Substitutions in a Minibinder Against a Venturia Superoxide Dismutase Domain Protein

The starting design is a 64-residue minibinder that rests its first and third helices against a surface made mostly of loops. Its target is a superoxide dismutase copper/zinc binding domain-containing protein from Venturia, possibly just one domain of it. All structures and binding effects here are computed, not measured.

Target sequence: MRSSAVLLLCAAVANAQVKMCPLPPANASVPAAVPAPKVSNDPCGAMYIAELKTGSATGSVELSPEETGIEIKVKLTLPAVGMPFMWHIHAKPVPADGNCTGTAAHFDPYAISAGCMCDKSKRQFCQLGDESGKWGNITAGGAFAATYKDEFLSLKTGDKAFVGDKSIVIHSFDNKRIACANITEMKM

Starting design: MTKDQLDSYYYYGVYLLGFLLKKGDEENLKELMRLYKAGDDKAFAEFVEEQIAKNFKDFSEYRQ

Backbone model:
């Protein structure tokens, strides 16, 4: 009765220190999150696209540079099962065999960690590639279209936050990778 | 808690659902579903945060 209840409360308090990674208060056991800086881009610079052709989800993700960050235009057709869907920018391109596993983990140049929740009110503390964390899940199958402004991504080659050589991955609710495509420069 | 923060808890609730299913944690899976169906936003958010914190290393690996 007495000691078991106290132990459970203490354990719950200790675990609360790893919550959504807006920075934990000065706790040495959990590293402080590093905020992503807003990115300066060239609005006249190259546009980029990922074309999802072969998986269960099809369509395109277009990325356009803006003075701050990028504009992302998403146009997808999603399968009738497996919702809600999630999508991210992954750190590595899709391998030649098309296996989405080879895209590795989320693009995370500021080392936020995949376990840290993306708080939509504090997107500077999200994994840079966590787009569905920033904007929300895709909750239904069929046609989906949305336009987002991501202030923390770069289309300037050489920037730490550069995404022009990364990949887009679509997941079903159980985290299965159902489609992936490389982000590539749109040649005019 | 703001609406944006609550939305984030529901977003991570989906990841937690998939994680608990893969782990075979039937007791916590039932509780997650109960809180979701009850519409008790505060209790849902607290449960999601508690489960992620308790399982932080494994959940981080799962989410990758």
């Amino acid at each position: 009765m007495r000691s078991s209840a106290v132990l459970l409360l203490c354990a719950a308090v200790a675990n609360a220190q790893v919550k959504m990674c807006p920075l934990p208060p000065a706790n040495a056991s959990v590293p402080a999150a590093v905020p992503a800086p807003k990115v300066s881009n060239d609005p006249c610079g190259a546009m980029y696209i990922a074309e999802l052709k072969t998986g269960s989800a099809t369509g395109s993700v277009e990325l356009s540079p803006e003075e701050t960050g990028i504009e992302i235009k998403v146009k997808l057709t999603l399968p009738a099962v497996g919702m809600p869907f999630m999508w991210h920018i992954h750190a590595k391109p899709v391998p030649a065999d098309g296996n989405c596993t080879g895209t590795a983990a989320h693009f995370d140049p500021y080392a936020i960690s995949a376990g840290c929740m993306c708080d939509k009110s504090k997107r500077q503390f999200c994994q840079l590639g966590d787009e569905s964390g920033k904007w929300g899940n895709i909750t239904a199958g069929g046609a989906f279209a949305a336009t987002y402004k991501d202030e923390f991504l770069s289309l300037k080659t050489g920037d730490k936050a550069f995404v022009g050589d990364k990949s887009i991955v679509i997941h079903s609710f159980d985290n299965k990778r159902i489609a992936c495509a490389n982000i590539t420069e749109m040649k005019m | 808690m703001t609406k944006d923060q609550l939305d984030s808890y529901y977003y991570y609730g989906v990841y937690l659902l998939g994680f608990l299913l893969k782990k075979g944690d039937e007791e916590n899976l039932k509780e997650l579903m109960r809180l979701y169906k009850a519409g008790d936003d505060k209790a849902f958010a607290e449960f999601v945060e508690e489960q992620i914190a308790k399982n932080f290393k494994d959940f981080s690996e799962y989410r990758q």

On helix 1, binder D4 and D7 meet target K120, while binder S8, Y9 and Y12 lie around target M117 and C118. Binder Y11 hydrogen bonds to target D130, S132 and G133, and binder Y15 to target H88. Farther along, binder V14, L17 and L21 gather against target F173.

On helix 3, binder F56, F59 and S60 surround target G115. The chain ends with Y62, R63 and Q64, which reach target loops bearing H106, N175 and R177. Each mutant is made from, and compared with, the best design so far, called the working design.

The mutant R63L ranks lower than the starting design. The arginine forms a salt bridge with target D130, hydrogen bonds to target Q127 and the A114 backbone, and lies against target H106. Leucine still touches A114, and its backbone bonds to target H106 and N175, but its side chain can make none of the polar interactions. Their loss probably explains the decline, and R63 stays.

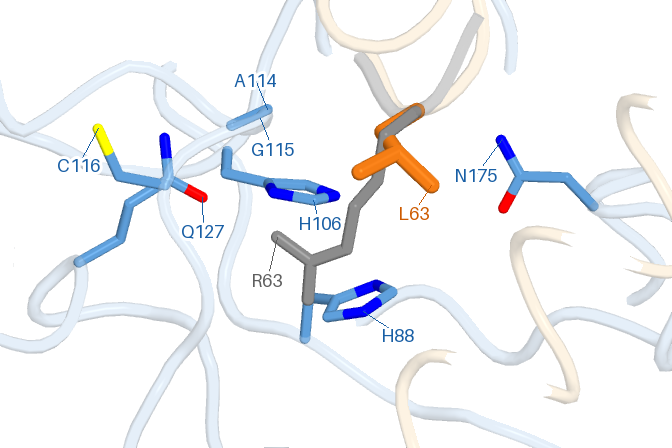
Binder R63L near target H106, A114 and Q127, with the old side chain gray, the new one orange and target residues blue. Dashes in these pictures mark polar contacts in a single prediction; the text goes by what most predictions agree on, which may be fewer bonds.

With A53V, predicted binding is about the same. The alanine, on helix 3, has no consistent contact with the target, whereas the larger valine reaches target P22. This small nonpolar contact brings no evident benefit, and the substitution is set aside.

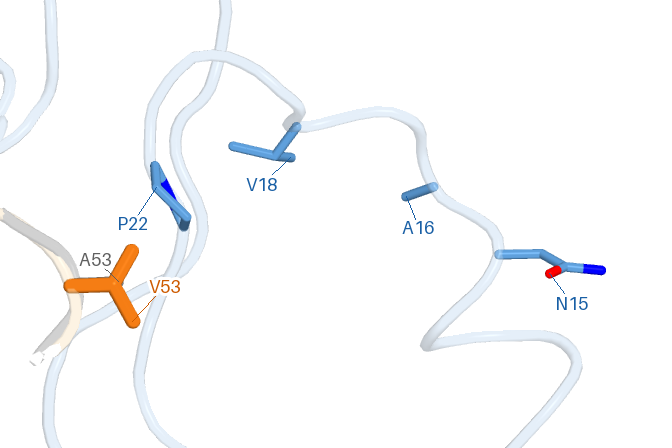
Binder A53V with target N15, A16, V18 and P22.

Y62F comes out behind in the prediction. Phenylalanine keeps a ring against target N175, along with the backbone hydrogen bond to that residue, but lacks the hydroxyl that bonds to the target D174 backbone. Binder Y12 and F56 also lose their packing against target C116. The hydroxyl appears useful here, and tyrosine is retained.

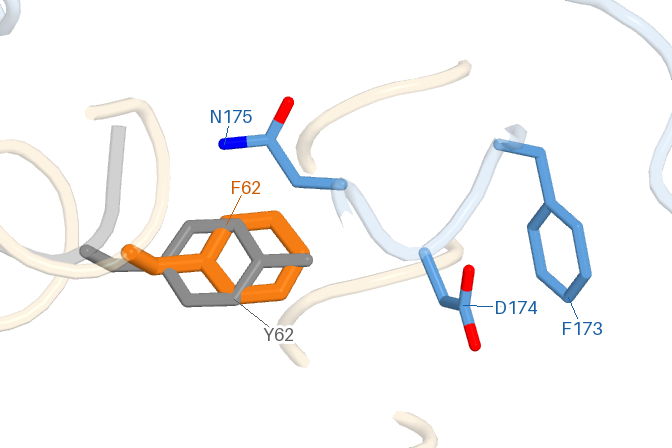
Binder Y62F beside target F173, D174 and N175.

At the binder's last residue, Q64F is expected to reduce affinity sharply. Locally little is lost: phenylalanine keeps the contact with target A105 and the backbone bond to target R177, and also touches target H106. On helix 1, however, binder Y11 loses its bond to target G133, and binder Y12 loses its hold on target C116. A bulky terminal ring may disturb how the binder sits, although these changes do not clearly account for so large a drop. Q64 stays.

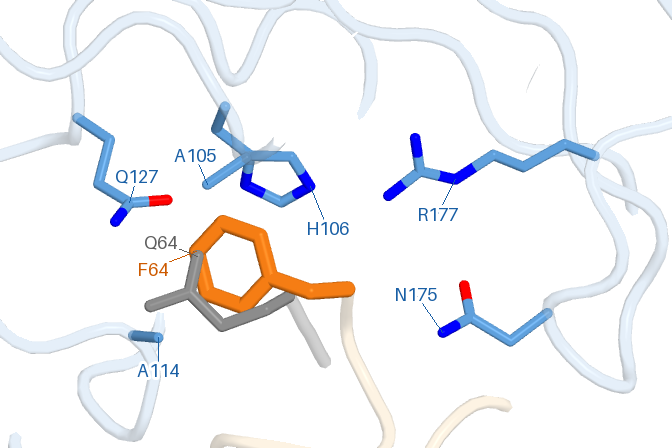
Binder Q64F among target A105, H106, N175 and R177.

Y11F, on helix 1, is predicted to boost binding. The tyrosine lies against target M86, S132, G133 and N137, and hydrogen bonds to target D130, S132 and the G133 backbone. Phenylalanine gives these up and settles against target K120 and G136. Meanwhile binder D4 gains a salt bridge with K120, and binder Y12 loses contact with target C116.

How can removing hydrogen bonds help? A hydroxyl must shed water to enter an interface, and its new bonds do not always repay that cost. The ring may also sit more comfortably without it, though both explanations are inferences. The Y11F mutant becomes the working design.

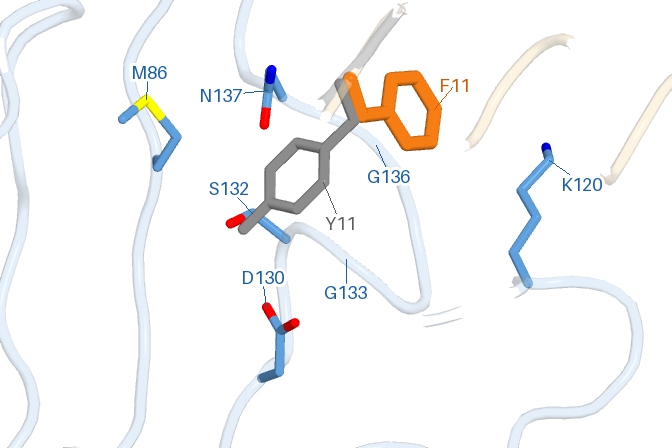
Binder Y11F with target K120, D130, S132, G133 and G136.

Y62D scores far below this working design. Aspartate removes the ring that rests on target N175 and is probably too short to reproduce the bond to the target D174 backbone. It would also bring a negative charge near that acidic residue. No reliable pose is obtained, so this reasoning rests on the old contacts alone. The mutant is discarded.

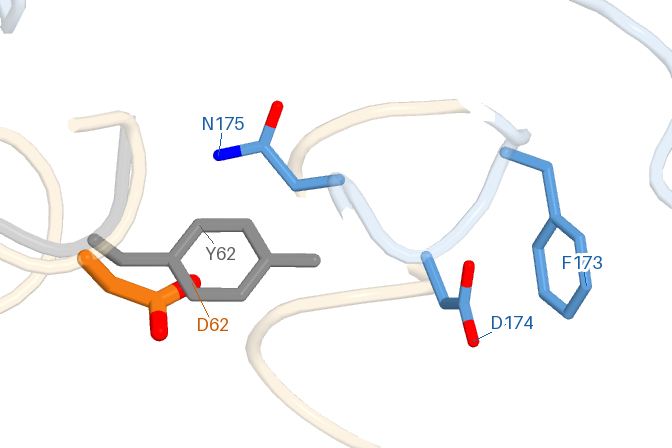
Binder Y62D laid onto the earlier design's pose, beside target F173, D174 and N175.

Made alongside F11, A53V ranks about level with the working design. Neither alanine nor valine holds a lasting contact with the target here. Binder F56 and S60 pick up contacts with target S113, but these make no clear difference, and A53 remains.

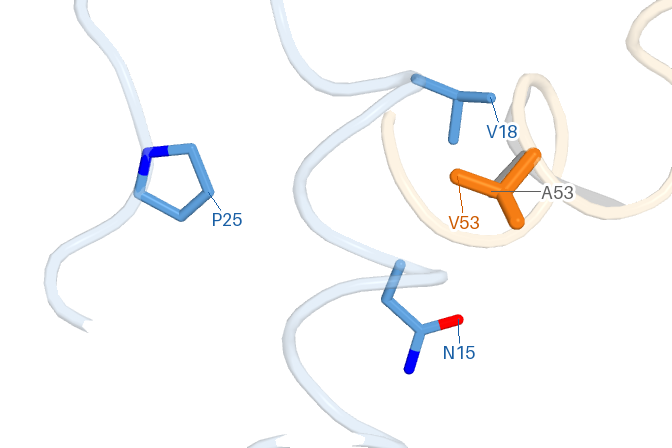
Binder A53V with target N15, V18 and P25.

F59A is predicted to diminish binding greatly. The phenylalanine on helix 3 covers target G115, where the absence of a side chain lets a flat ring approach the backbone closely. A methyl group presumably cannot fill that space, although the mutant cannot be placed with enough certainty to check. F59 is kept.

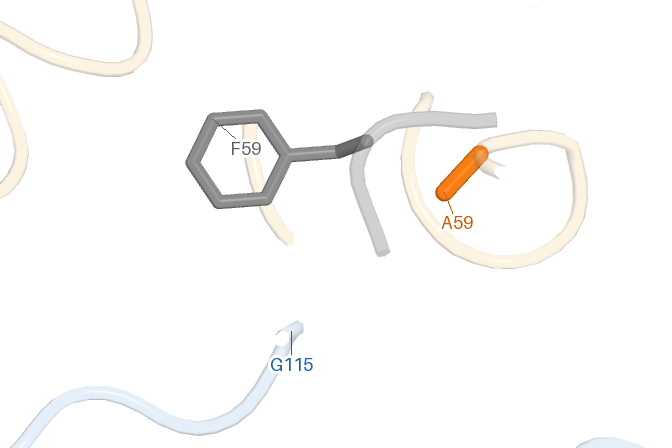
Binder F59A superimposed on the earlier design's pose, next to target G115.

One helical turn away, F56M leaves expected affinity essentially unchanged. Methionine touches target G115 as phenylalanine does, and binder S60 gains a hydrogen bond to target S113. A flexible hydrophobic side chain seems able to stand in for this ring, but with no advantage it is not adopted.

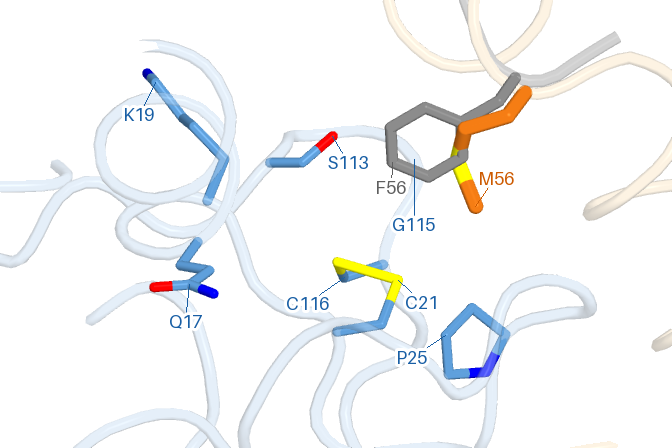
Binder F56M near target P25, S113, G115 and C116.

S60R comes out roughly even in the prediction. Serine's hydrogen bond to the target G115 backbone gives way to arginine packing along target A114 and G115, and binder F59 loses its contact with G115. The arginine may make up for that loss by covering the same loop itself. The working design keeps serine.

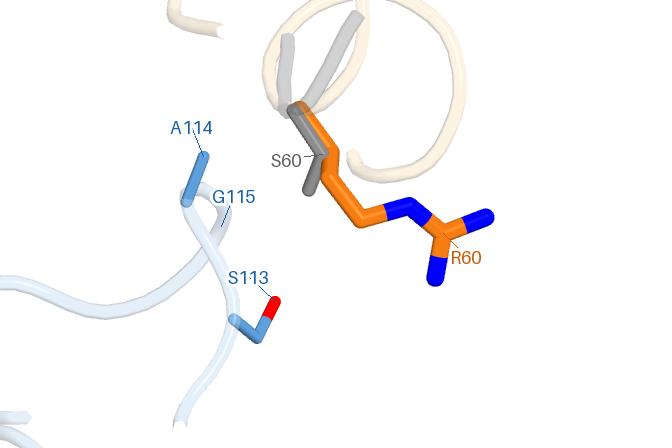
Binder S60R beside target S113, A114 and G115.

Back on helix 1, D7E scores about the same as the working design. Glutamate preserves the salt bridge with target K120, though not aspartate's packing against it. Charge apparently matters more than side-chain length in this pairing, and D7 is left in place.

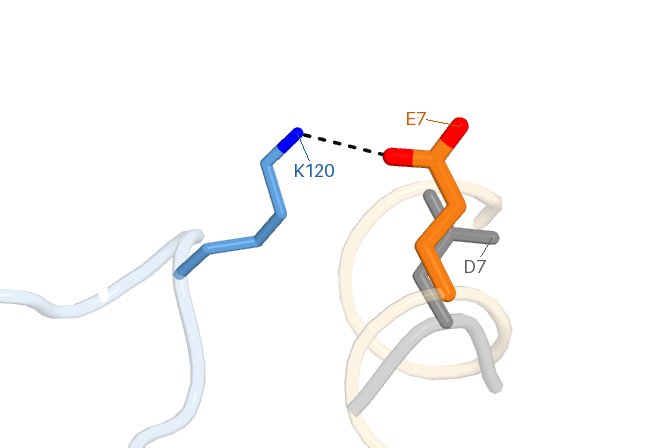
Binder D7E with target K120.

Y62W ranks far lower. Tryptophan lies against target D174 and N175 and keeps the backbone bond to N175, but the side-chain bond to the D174 backbone disappears. A new bond from binder S60 to target S113 does not compensate. Since phenylalanine loses the same D174 bond at a smaller cost, the bulk of the indole may add a penalty that the contacts do not reveal. The substitution is dropped.

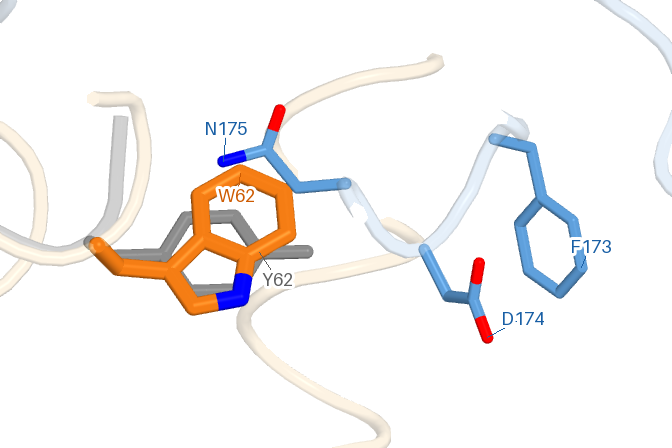
Binder Y62W next to target F173, D174 and N175.

Y62R also falls far behind in the prediction, and yields no dependable pose. Arginine can donate hydrogen bonds and might seem a natural partner for target D174, but tyrosine's bond is to that residue's backbone. Taken together, the substitutions at binder position 62 suggest a need for a ring of tyrosine's size that holds a hydroxyl in place. Y62 stays.

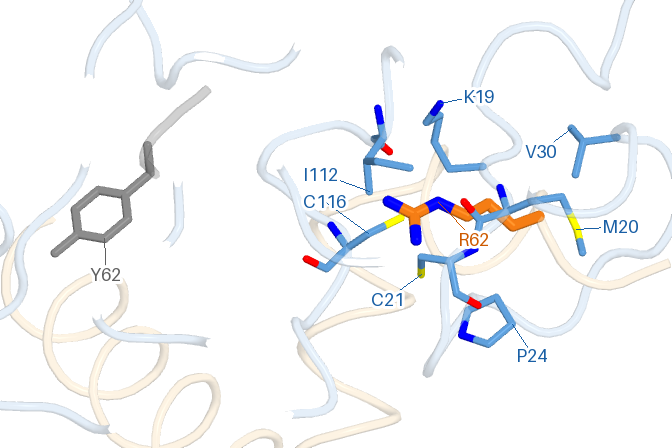
Binder Y62R laid onto the earlier design's pose, with target K19, M20, C21 and C116 among the residues drawn.

Y12F is expected to enhance affinity. In the working design, this helix 1 tyrosine rests on target M117 and C118 and hydrogen bonds to the C118 backbone and target D130. Phenylalanine instead lies along target G115, C116 and M117. Its neighbours adjust: binder S8, F11 and Y15 gain packing against target M117, N137 and N175 respectively, while binder I52 leaves M117. As at binder position 11, a hydroxyl directed at D130 seems to be worth less than the fit of a plain ring. The working design now carries Y11F+Y12F.

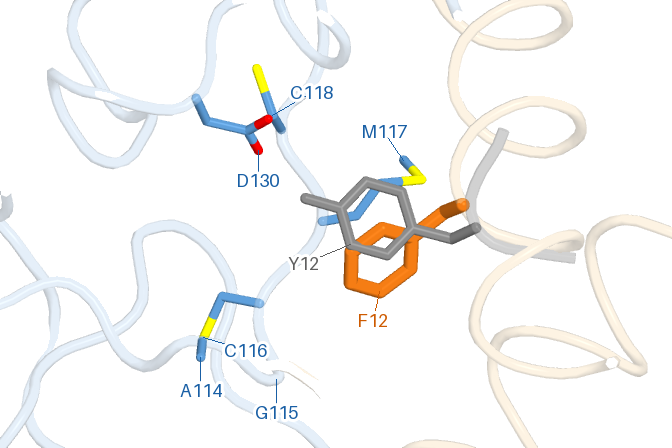
Binder Y12F among target G115, C116, M117, C118 and D130.

Y9K has little effect on predicted binding. Lysine touches target M117 as tyrosine does, probably through the nonpolar part of its side chain. Binder E49 and I52 gain contact with M117 while binder S8 loses it, and binder F12 trades target G115 for C118. These changes appear to balance, and Y9 is retained.

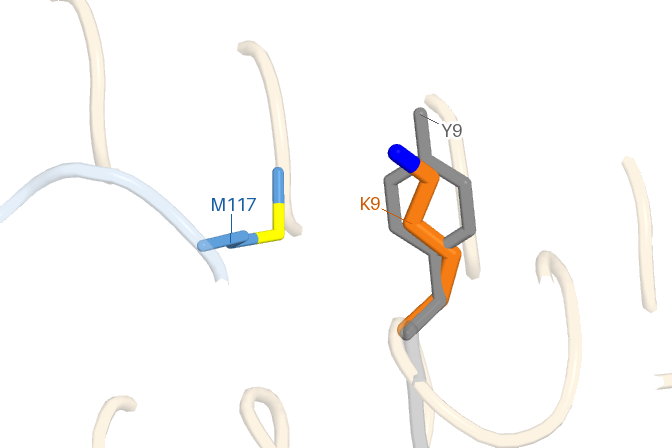
Binder Y9K beside target M117.

L21F scores far below the working design. Leucine, late in helix 1, rests against target F173, whereas phenylalanine finds no stable partner and the binder moves to a different pose. Binder D4 leaves target K120 and S121, and binder L6 and Y9 instead meet target C10, near the start of that chain. The larger, more rigid side chain probably does not fit beside F173, and leucine stays.

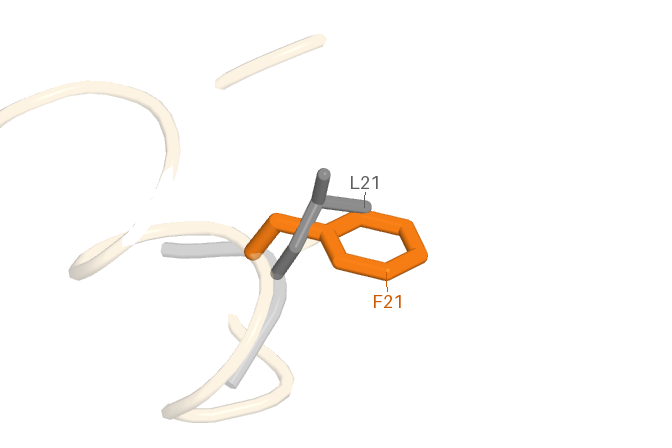
Binder L21F, with the old binder laid onto the new pose and no target residue near enough to draw.

Added to Y11F+Y12F, Q64F is predicted to diminish binding severely. Glutamine touches target A105 and bonds through its backbone to target R177, but the mutant's placement is too uncertain to show what becomes of these contacts. A large penalty in both backgrounds suggests that the terminal ring is unsuitable whether binder positions 11 and 12 carry hydroxyls or not. Q64 is kept.

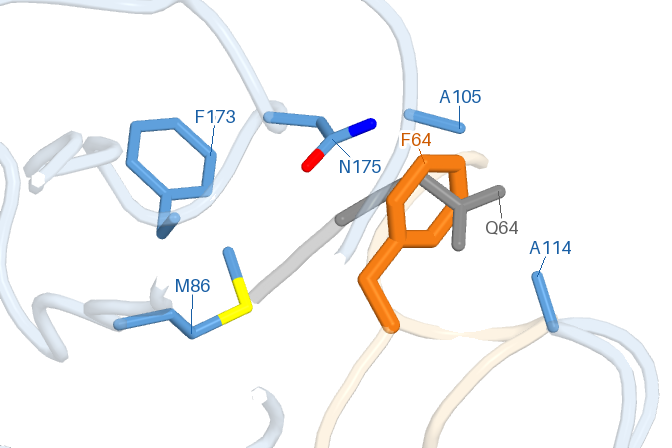
Binder Q64F with target M86, A105, A114, F173 and N175.

The best design overall is Y11F+Y12F. It ranks far higher than the starting design, and its interface is predicted with confidence.

Final design: MTKDQLDSYYFFGVYLLGFLLKKGDEENLKELMRLYKAGDDKAFAEFVEEQIAKNFKDFSEYRQ

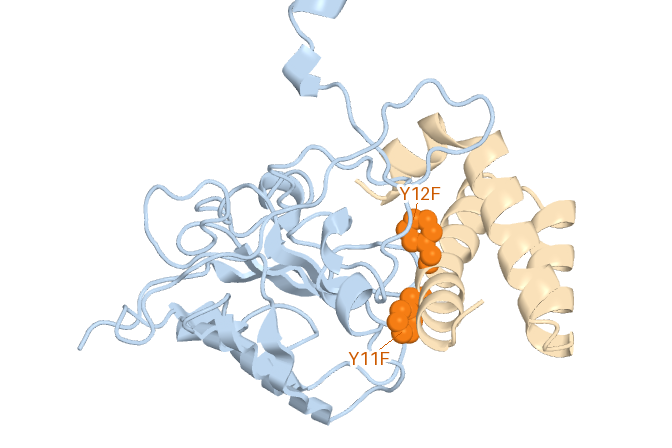
The final complex, with the target pale blue, the binder pale orange and the side chains from Y11F+Y12F shown as orange spheres.

For this target, the predictions favor phenylalanine over tyrosine at binder positions 11 and 12, the first against target G136 and N137 and the second along target G115 to M117. They also favor leucine at binder position 21 beside target F173, and a large side chain such as phenylalanine at position 59 over target G115. The binder's tail calls for polar groups: tyrosine at 62 to reach the target D174 backbone, arginine at 63 to pair with target D130 and Q127, and glutamine rather than phenylalanine at 64.

There is more freedom at binder positions 7, 9, 53, 56 and 60, where the substitutions tried leave predicted binding about the same. The changes to avoid are enlarging L21 to a ring, trimming F59 to alanine, replacing Y62, exchanging R63 for leucine and ending the chain with phenylalanine. Each hydroxyl is best judged by its surroundings, since the predictions favor removing those near target D130 and keeping the one that meets the backbone of target D174.